# Editing a nanobody against an HTH HARE-type domain protein

The target is an HTH HARE-type domain-containing protein from Anaerolineae: MKILEPDYNSPPITDQALKILDVLQDKPGEWMKRKEIALALGKRRLTPYDIELLQRLCDEKLAEIGKRPNPTPIGFEYAYRAMSED

The starting nanobody, numbered sequentially along its chain: QVQLQESGGGLVQAGGSLRLSCAASEHIPGINSAGWFRQAPGKEREFVAAINLLRRTTYYADSVKGRFTISRDNAKRTQYLQMSSLKPEDTAVYYCAASSSIDVGLRPEDYAYWGQGTQVTVSS

Computed backbone of the complex, before any changes:
């Protein structure tokens, strides 16, 4: 009955990344745009470091990223949600 | 080195309930998992419960499943062990533990931070 393998070497999820993850997990199943995540964190906008942390959460399969159409020249914006265990 | 501190232990009658709390002496950045272990006299420290703080999933030893509940209050940075339907064989020193590992460990060596322990005694 071992959950953790010996010598697991993934870097820890930092406190700032945990705060972002909590924001996503408080709205399970809901996609949140970067601006919405920033507002939930009490920020005007996400920093480049916040985006790196979101990517790290996605890499660890704690969150997932998606694209949503929008009327900008690029034609979409990114949104995130917490990964479902189900 | 940062120390965890348990509280809430004591003497309780069989069938009773007790809630243990665990907090750090100072903030520990990057704690991703937490656990509870116990040690009865003459025995090795054994796994009781753990929680993956990232996935919000819980794990229990078979001997306590359905009777104990591990939880965490993130705002207070405090982990809890709610113990119900206590039995004399639950008598032990209970230790809280914490780790920066993104996965839960079942062995004491999987945890980097420990409390000094709190005695729980369940009388017949």

Every structure and binding outcome here is computed rather than measured.

## L106F

Briefly: L106F and predicted binding?

It greatly impairs it, so the starting design remains the incumbent, the best so far. In CDR3, L106 rests against target I3, whereas the variant has no reliable pose. A rigid aromatic ring may fit this spot less well than leucine.

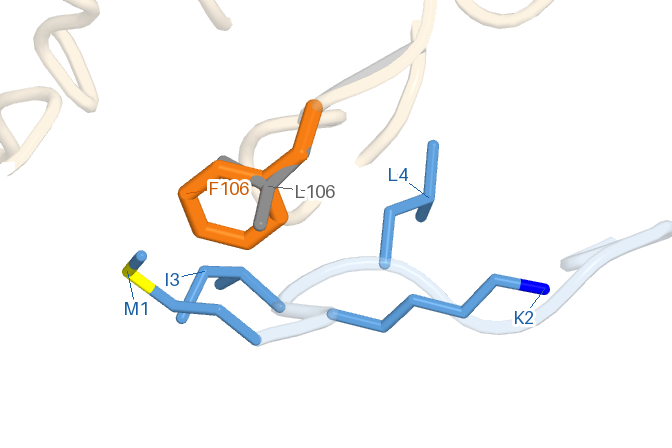
L106F overlaid on the earlier pose near target K2, I3 and L4, with the old side chain gray, the new one orange and target residues blue. Here and below, any dashes link polar atoms that lie close in one sampled model; the text goes by what most predictions agree on, which may be fewer bonds.

## D103G

If the D103G variant were made, would it be expected to lose grip on the target?

Yes, its predicted grip loosens. D103 in CDR3 only grazes target L4, so contacts hardly explain why the variant cannot be placed with confidence. Glycine may make the loop too flexible.

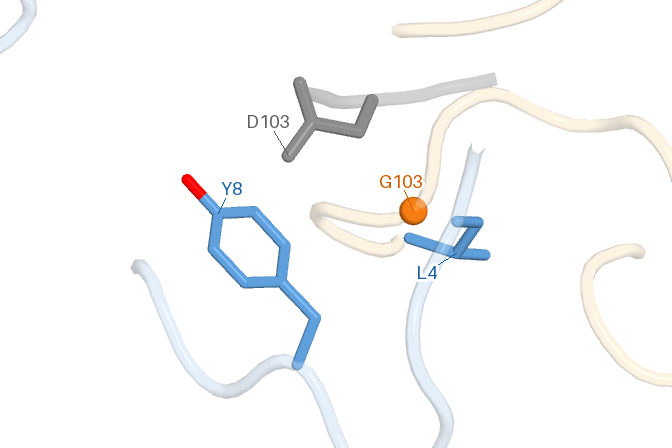
D103G overlaid on the earlier pose near target L4 and Y8.

## R55N

Does R55N weaken or strengthen the modelled grip?

It weakens it sharply. R55 in CDR2 hydrogen-bonds to the backbone of target E60 and K61 and lies against L62. The variant's placement is uncertain, perhaps because asparagine lacks arginine's reach and charge.

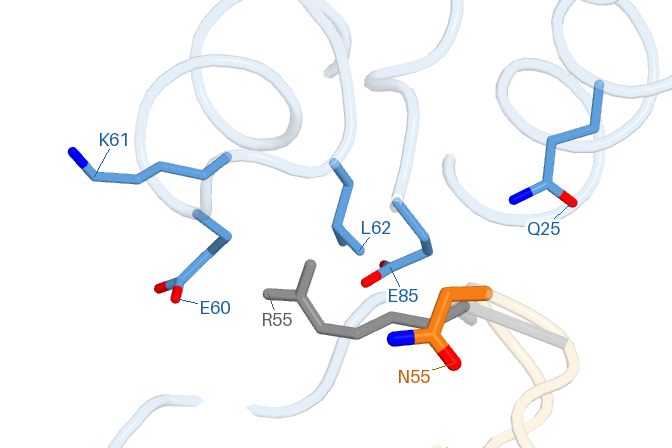
R55N overlaid on the earlier pose near target E60, K61 and L62.

## P29R/L54F

Is predicted binding increased, decreased or unchanged by P29R/L54F?

Greatly decreased, with no dependable pose. P29 in CDR1 only brushes target D15, while L54 in CDR2 nestles among target I13, L18, L21 and L62. A ring could crowd that hydrophobic patch, but the pair does not separate the two edits.

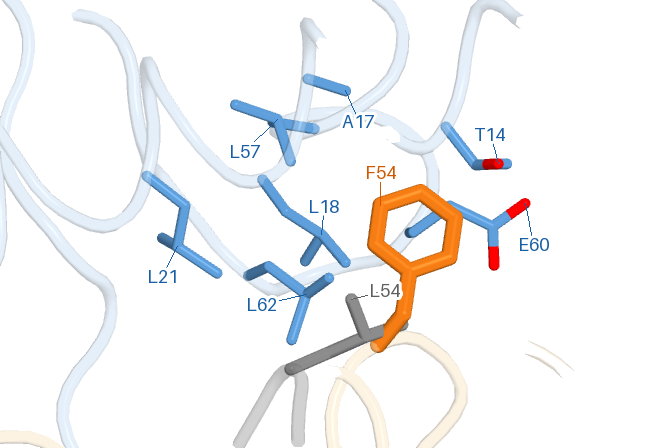
L54F near target L18, L21 and L62.

## G105D/L106Y

Briefly: G105D/L106Y and computed binding?

The pair impairs it and leaves the pose unresolved. In the incumbent's CDR3, G105 has no lasting target contact and L106 meets target I3. An aromatic at 106 again accompanies a loss, though aspartate could also restrict the loop.

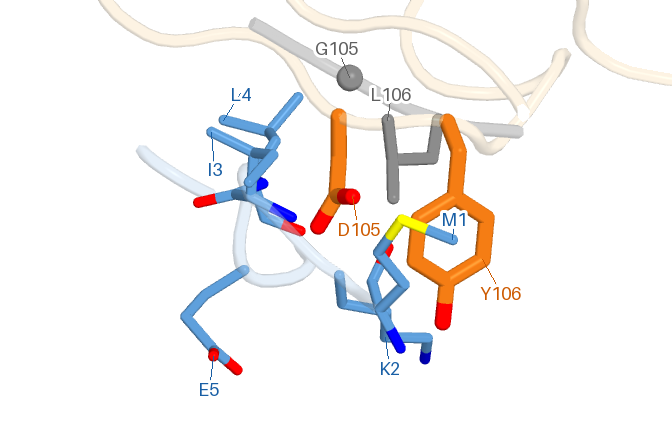
G105D/L106Y overlaid on the earlier pose near target I3, L4 and E5.

## L54S/I102T

Would an L54S/I102T variant be expected to lose grip?

Yes, its predicted grip loosens a great deal. L54 occupies the target's hydrophobic patch, and I102 in CDR3 leans on target S10. Both become smaller and polar, and no trustworthy pose emerges. Lost nonpolar packing at either site could be responsible.

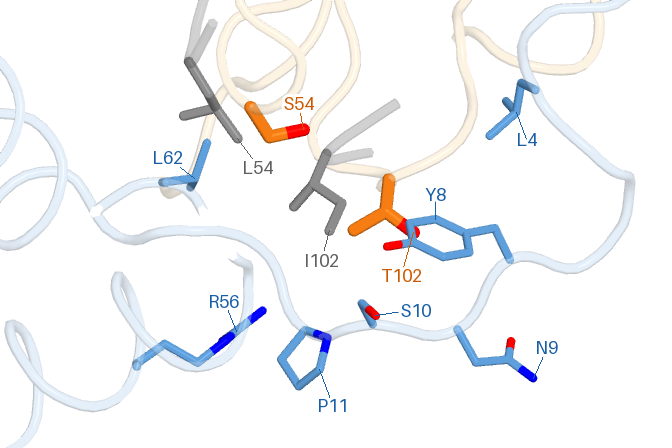
L54S/I102T overlaid on the earlier pose near target S10, P11 and L62.

## P29D/S101G

Does P29D/S101G weaken or strengthen the modelled grip?

It strengthens it, and this candidate becomes the incumbent. Where P29 only skimmed target D15, D29 fits against target T14 and D15 and hydrogen-bonds to the D15 backbone. That bond may offset having two negative charges close together.

In CDR3, G101 gives up serine's faint touch on target L4, and binder L54 also loses its packing against target L18. The gain cannot be assigned to either edit alone.

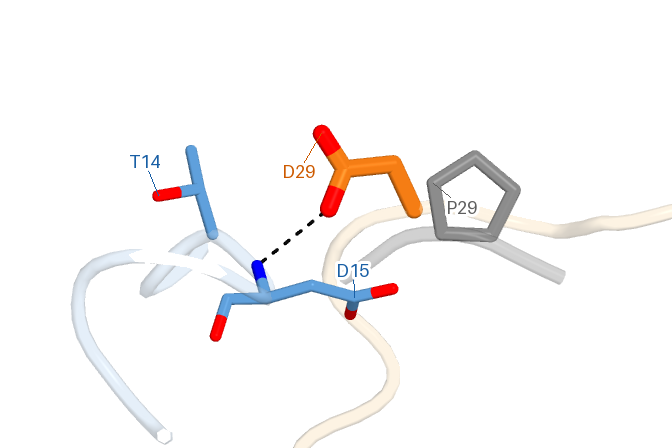
P29D beside target T14 and D15.

## L54F

Is predicted binding increased, decreased or unchanged by L54F alone?

Greatly decreased. The incumbent's L54 sits against target I13, L21 and L62, and its backbone hydrogen-bonds to Q25. With phenylalanine there is no credible pose. Together with the earlier serine candidate, this suggests that the patch needs leucine's shape as well as its hydrophobicity.

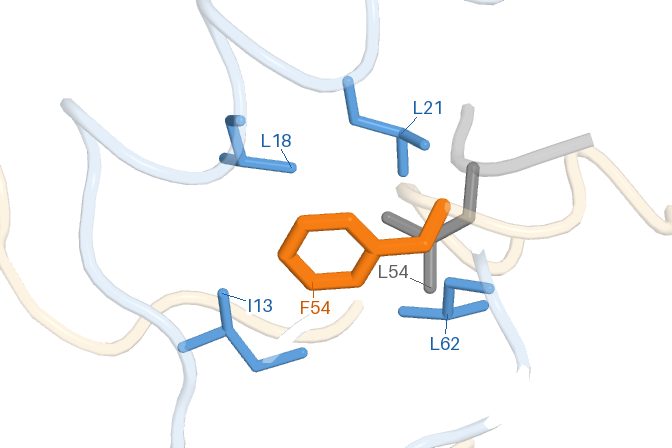
L54F near target I13, L18, L21 and L62.

## I31D/N32L

Briefly: I31D/N32L and predicted binding?

The pair severely impairs it. In CDR1, I31 lightly touches target D15 and L18, while N32 lies against target I13 and hydrogen-bonds to its backbone. The variant's pose is uncertain. Leucine cannot make that side-chain bond, and D31 might repel target D15, so either edit could matter.

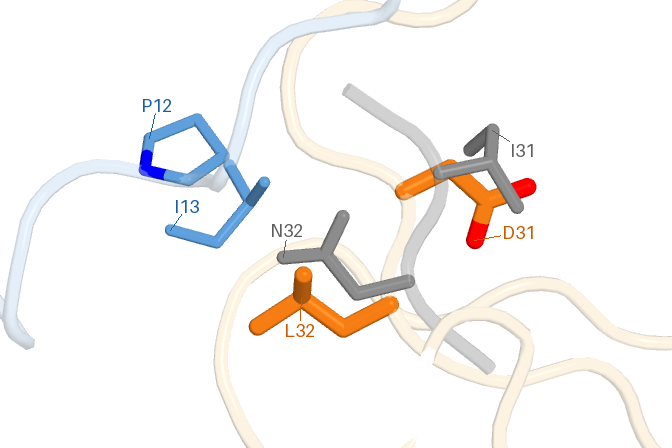
I31D/N32L overlaid on the earlier pose near target P12 and I13.

## I28F

If the I28F variant were made, would it be expected to lose grip?

Yes, its modelled grip loosens. Either side chain at this CDR1 position only grazes target D15, but binder G30 loses its backbone hydrogen bond to D15. The larger ring may shift the loop.

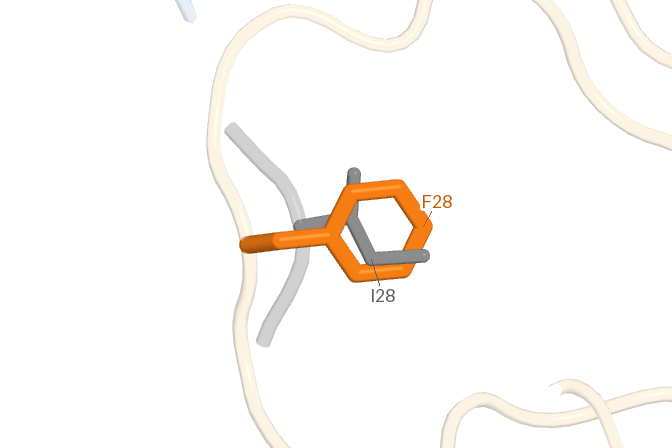
I28F, with no target residue close enough to be drawn.

## D29K

Does D29K weaken or strengthen the computed grip?

It weakens it greatly, leaving no reliable pose. Lysine might seem a natural partner for target D15, but it cannot accept a hydrogen bond from the backbone there as aspartate can. Local fit appears to matter more than opposite charge.

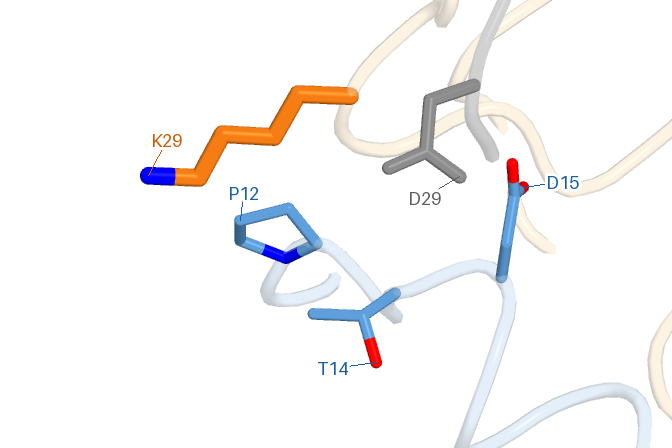
D29K near target P12, T14 and D15.

## D29E

Is predicted binding increased, decreased or unchanged by D29E?

Decreased. E29 keeps the backbone hydrogen bond, the packing and the like-charge proximity at target D15, but loses contact with target T14. The extra methylene probably spoils a close fit.

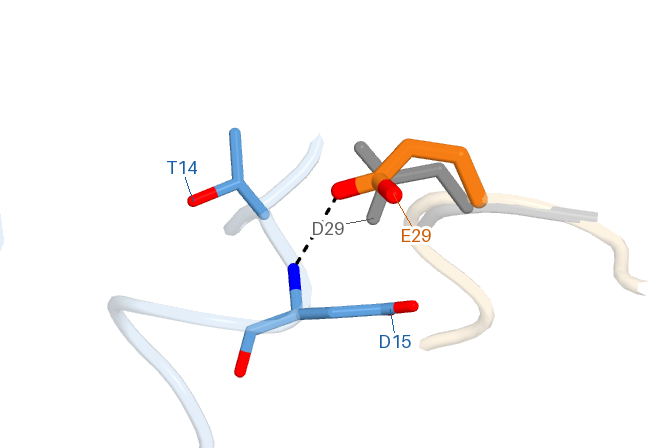
D29E beside target T14 and D15.

## D29G

Briefly: D29G and modelled binding?

It impairs it badly, and the pose becomes doubtful. Glycine removes the side chain that meets target T14 and D15. Any relief from charge repulsion apparently fails to repay that loss.

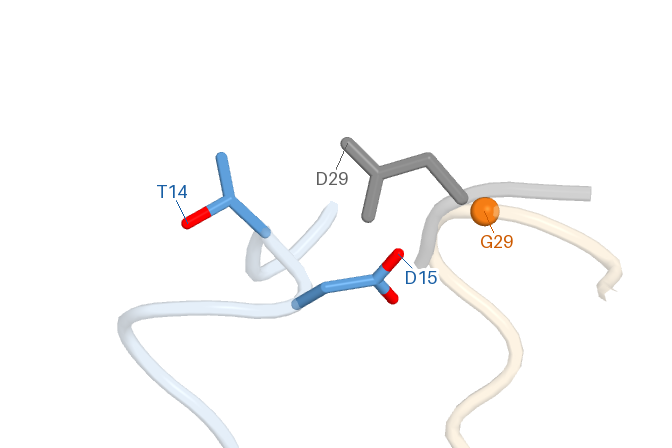
D29G near target T14 and D15.

## D29S/L53F

Would a D29S/L53F variant be expected to lose grip?

Yes, its predicted grip loosens markedly, with no dependable placement. Serine may not reproduce aspartate's fit at target T14 and D15. L53 in CDR2 only brushes target L18 and Q25, but a ring there could crowd the helix. Neither edit is isolated.

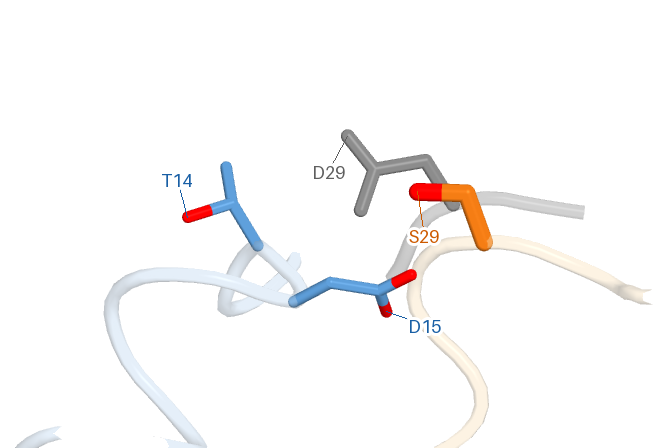
D29S near target T14 and D15.

## L53V

Does L53V weaken or strengthen the modelled grip?

It strengthens it, and the edit joins the incumbent. V53 settles against target L18, which leucine only skimmed. Nearby, binder R55 re-forms its hydrogen bonds to the backbone of target E60 and K61 and adds a salt bridge to E85. The shorter side chain may let CDR2 seat more closely.

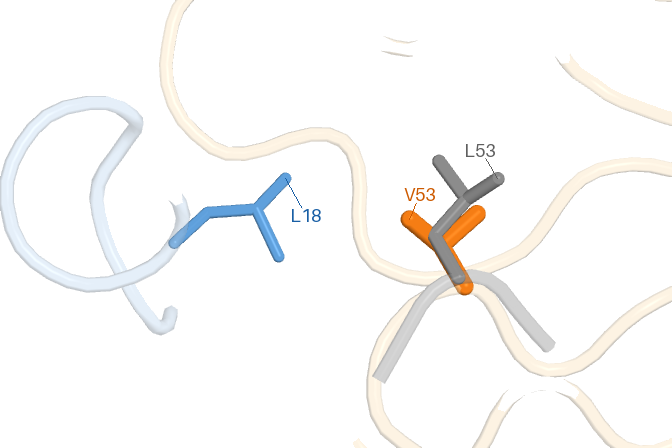
L53V beside target L18.

## I102L

Is predicted binding increased, decreased or unchanged by I102L?

Increased, and this edit is kept too. In the incumbent, I102 makes only glancing contact with target S10, P11, R56 and E60. L102 lies against target D7 and S10 and forms a backbone-to-backbone hydrogen bond with D7, while binder S99 gains a hydrogen bond to target Y8. Moving the branch away from the backbone may help CDR3 follow this target loop.

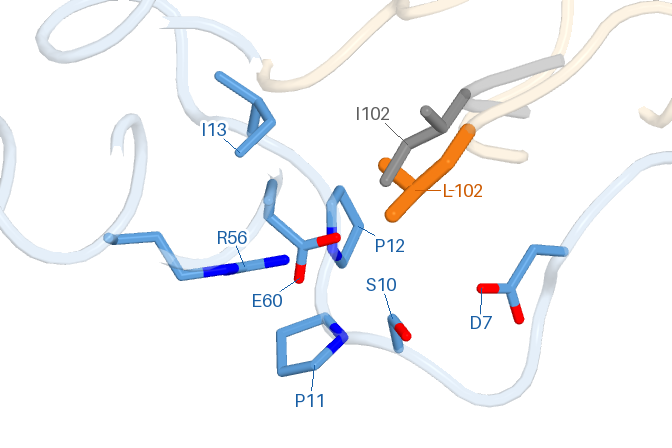
I102L near target D7, S10 and P11.

## What the predictions favor

The best design overall carries P29D/L53V/S101G/I102L. Its interface is modelled with confidence, and it is predicted to bind far better than the start.

Its sequence: QVQLQESGGGLVQAGGSLRLSCAASEHIDGINSAGWFRQAPGKEREFVAAINVLRRTTYYADSVKGRFTISRDNAKRTQYLQMSSLKPEDTAVYYCAASSGLDVGLRPEDYAYWGQGTQVTVSS

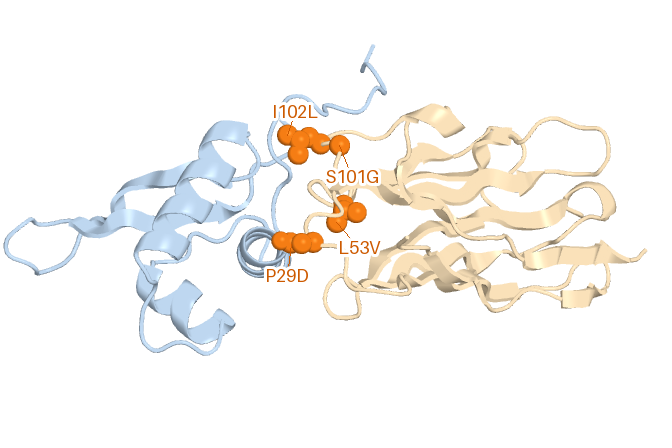
The final complex, with the target pale blue, the binder pale orange and side chains that differ from the start as orange spheres.

In CDR1, the predictions favor hydrogen-bonding groups aimed at target I13 through D15. Binder H27 and the G30 backbone bond to D15, and N32 bonds to the I13 backbone. At position 29, aspartate beats glutamate, lysine and glycine despite the neighboring negative charge.

In CDR2, they favor compact aliphatic residues followed by long basic ones. V53 meets target L18, and L54 covers target I13, L21 and L62. R55 reaches the backbone of target E60 and K61, and binder R56 forms salt bridges with target D22 and D26. From the framework, N74 and R77 engage target D22 and D15 respectively.

In CDR3, they favor aliphatic side chains and backbone pairing along the target's N-terminal loop. L102 pairs with target D7 and V104 with target E5, while V104 and L106 rest on target L4.

The edits to avoid, by these predictions, are phenylalanine at 28, 54 or 106, asparagine at 55 and glycine at 103. Small polar residues at 54 and 102, and the replacement of I31 and N32, are also suspect, though these were tested only in pairs.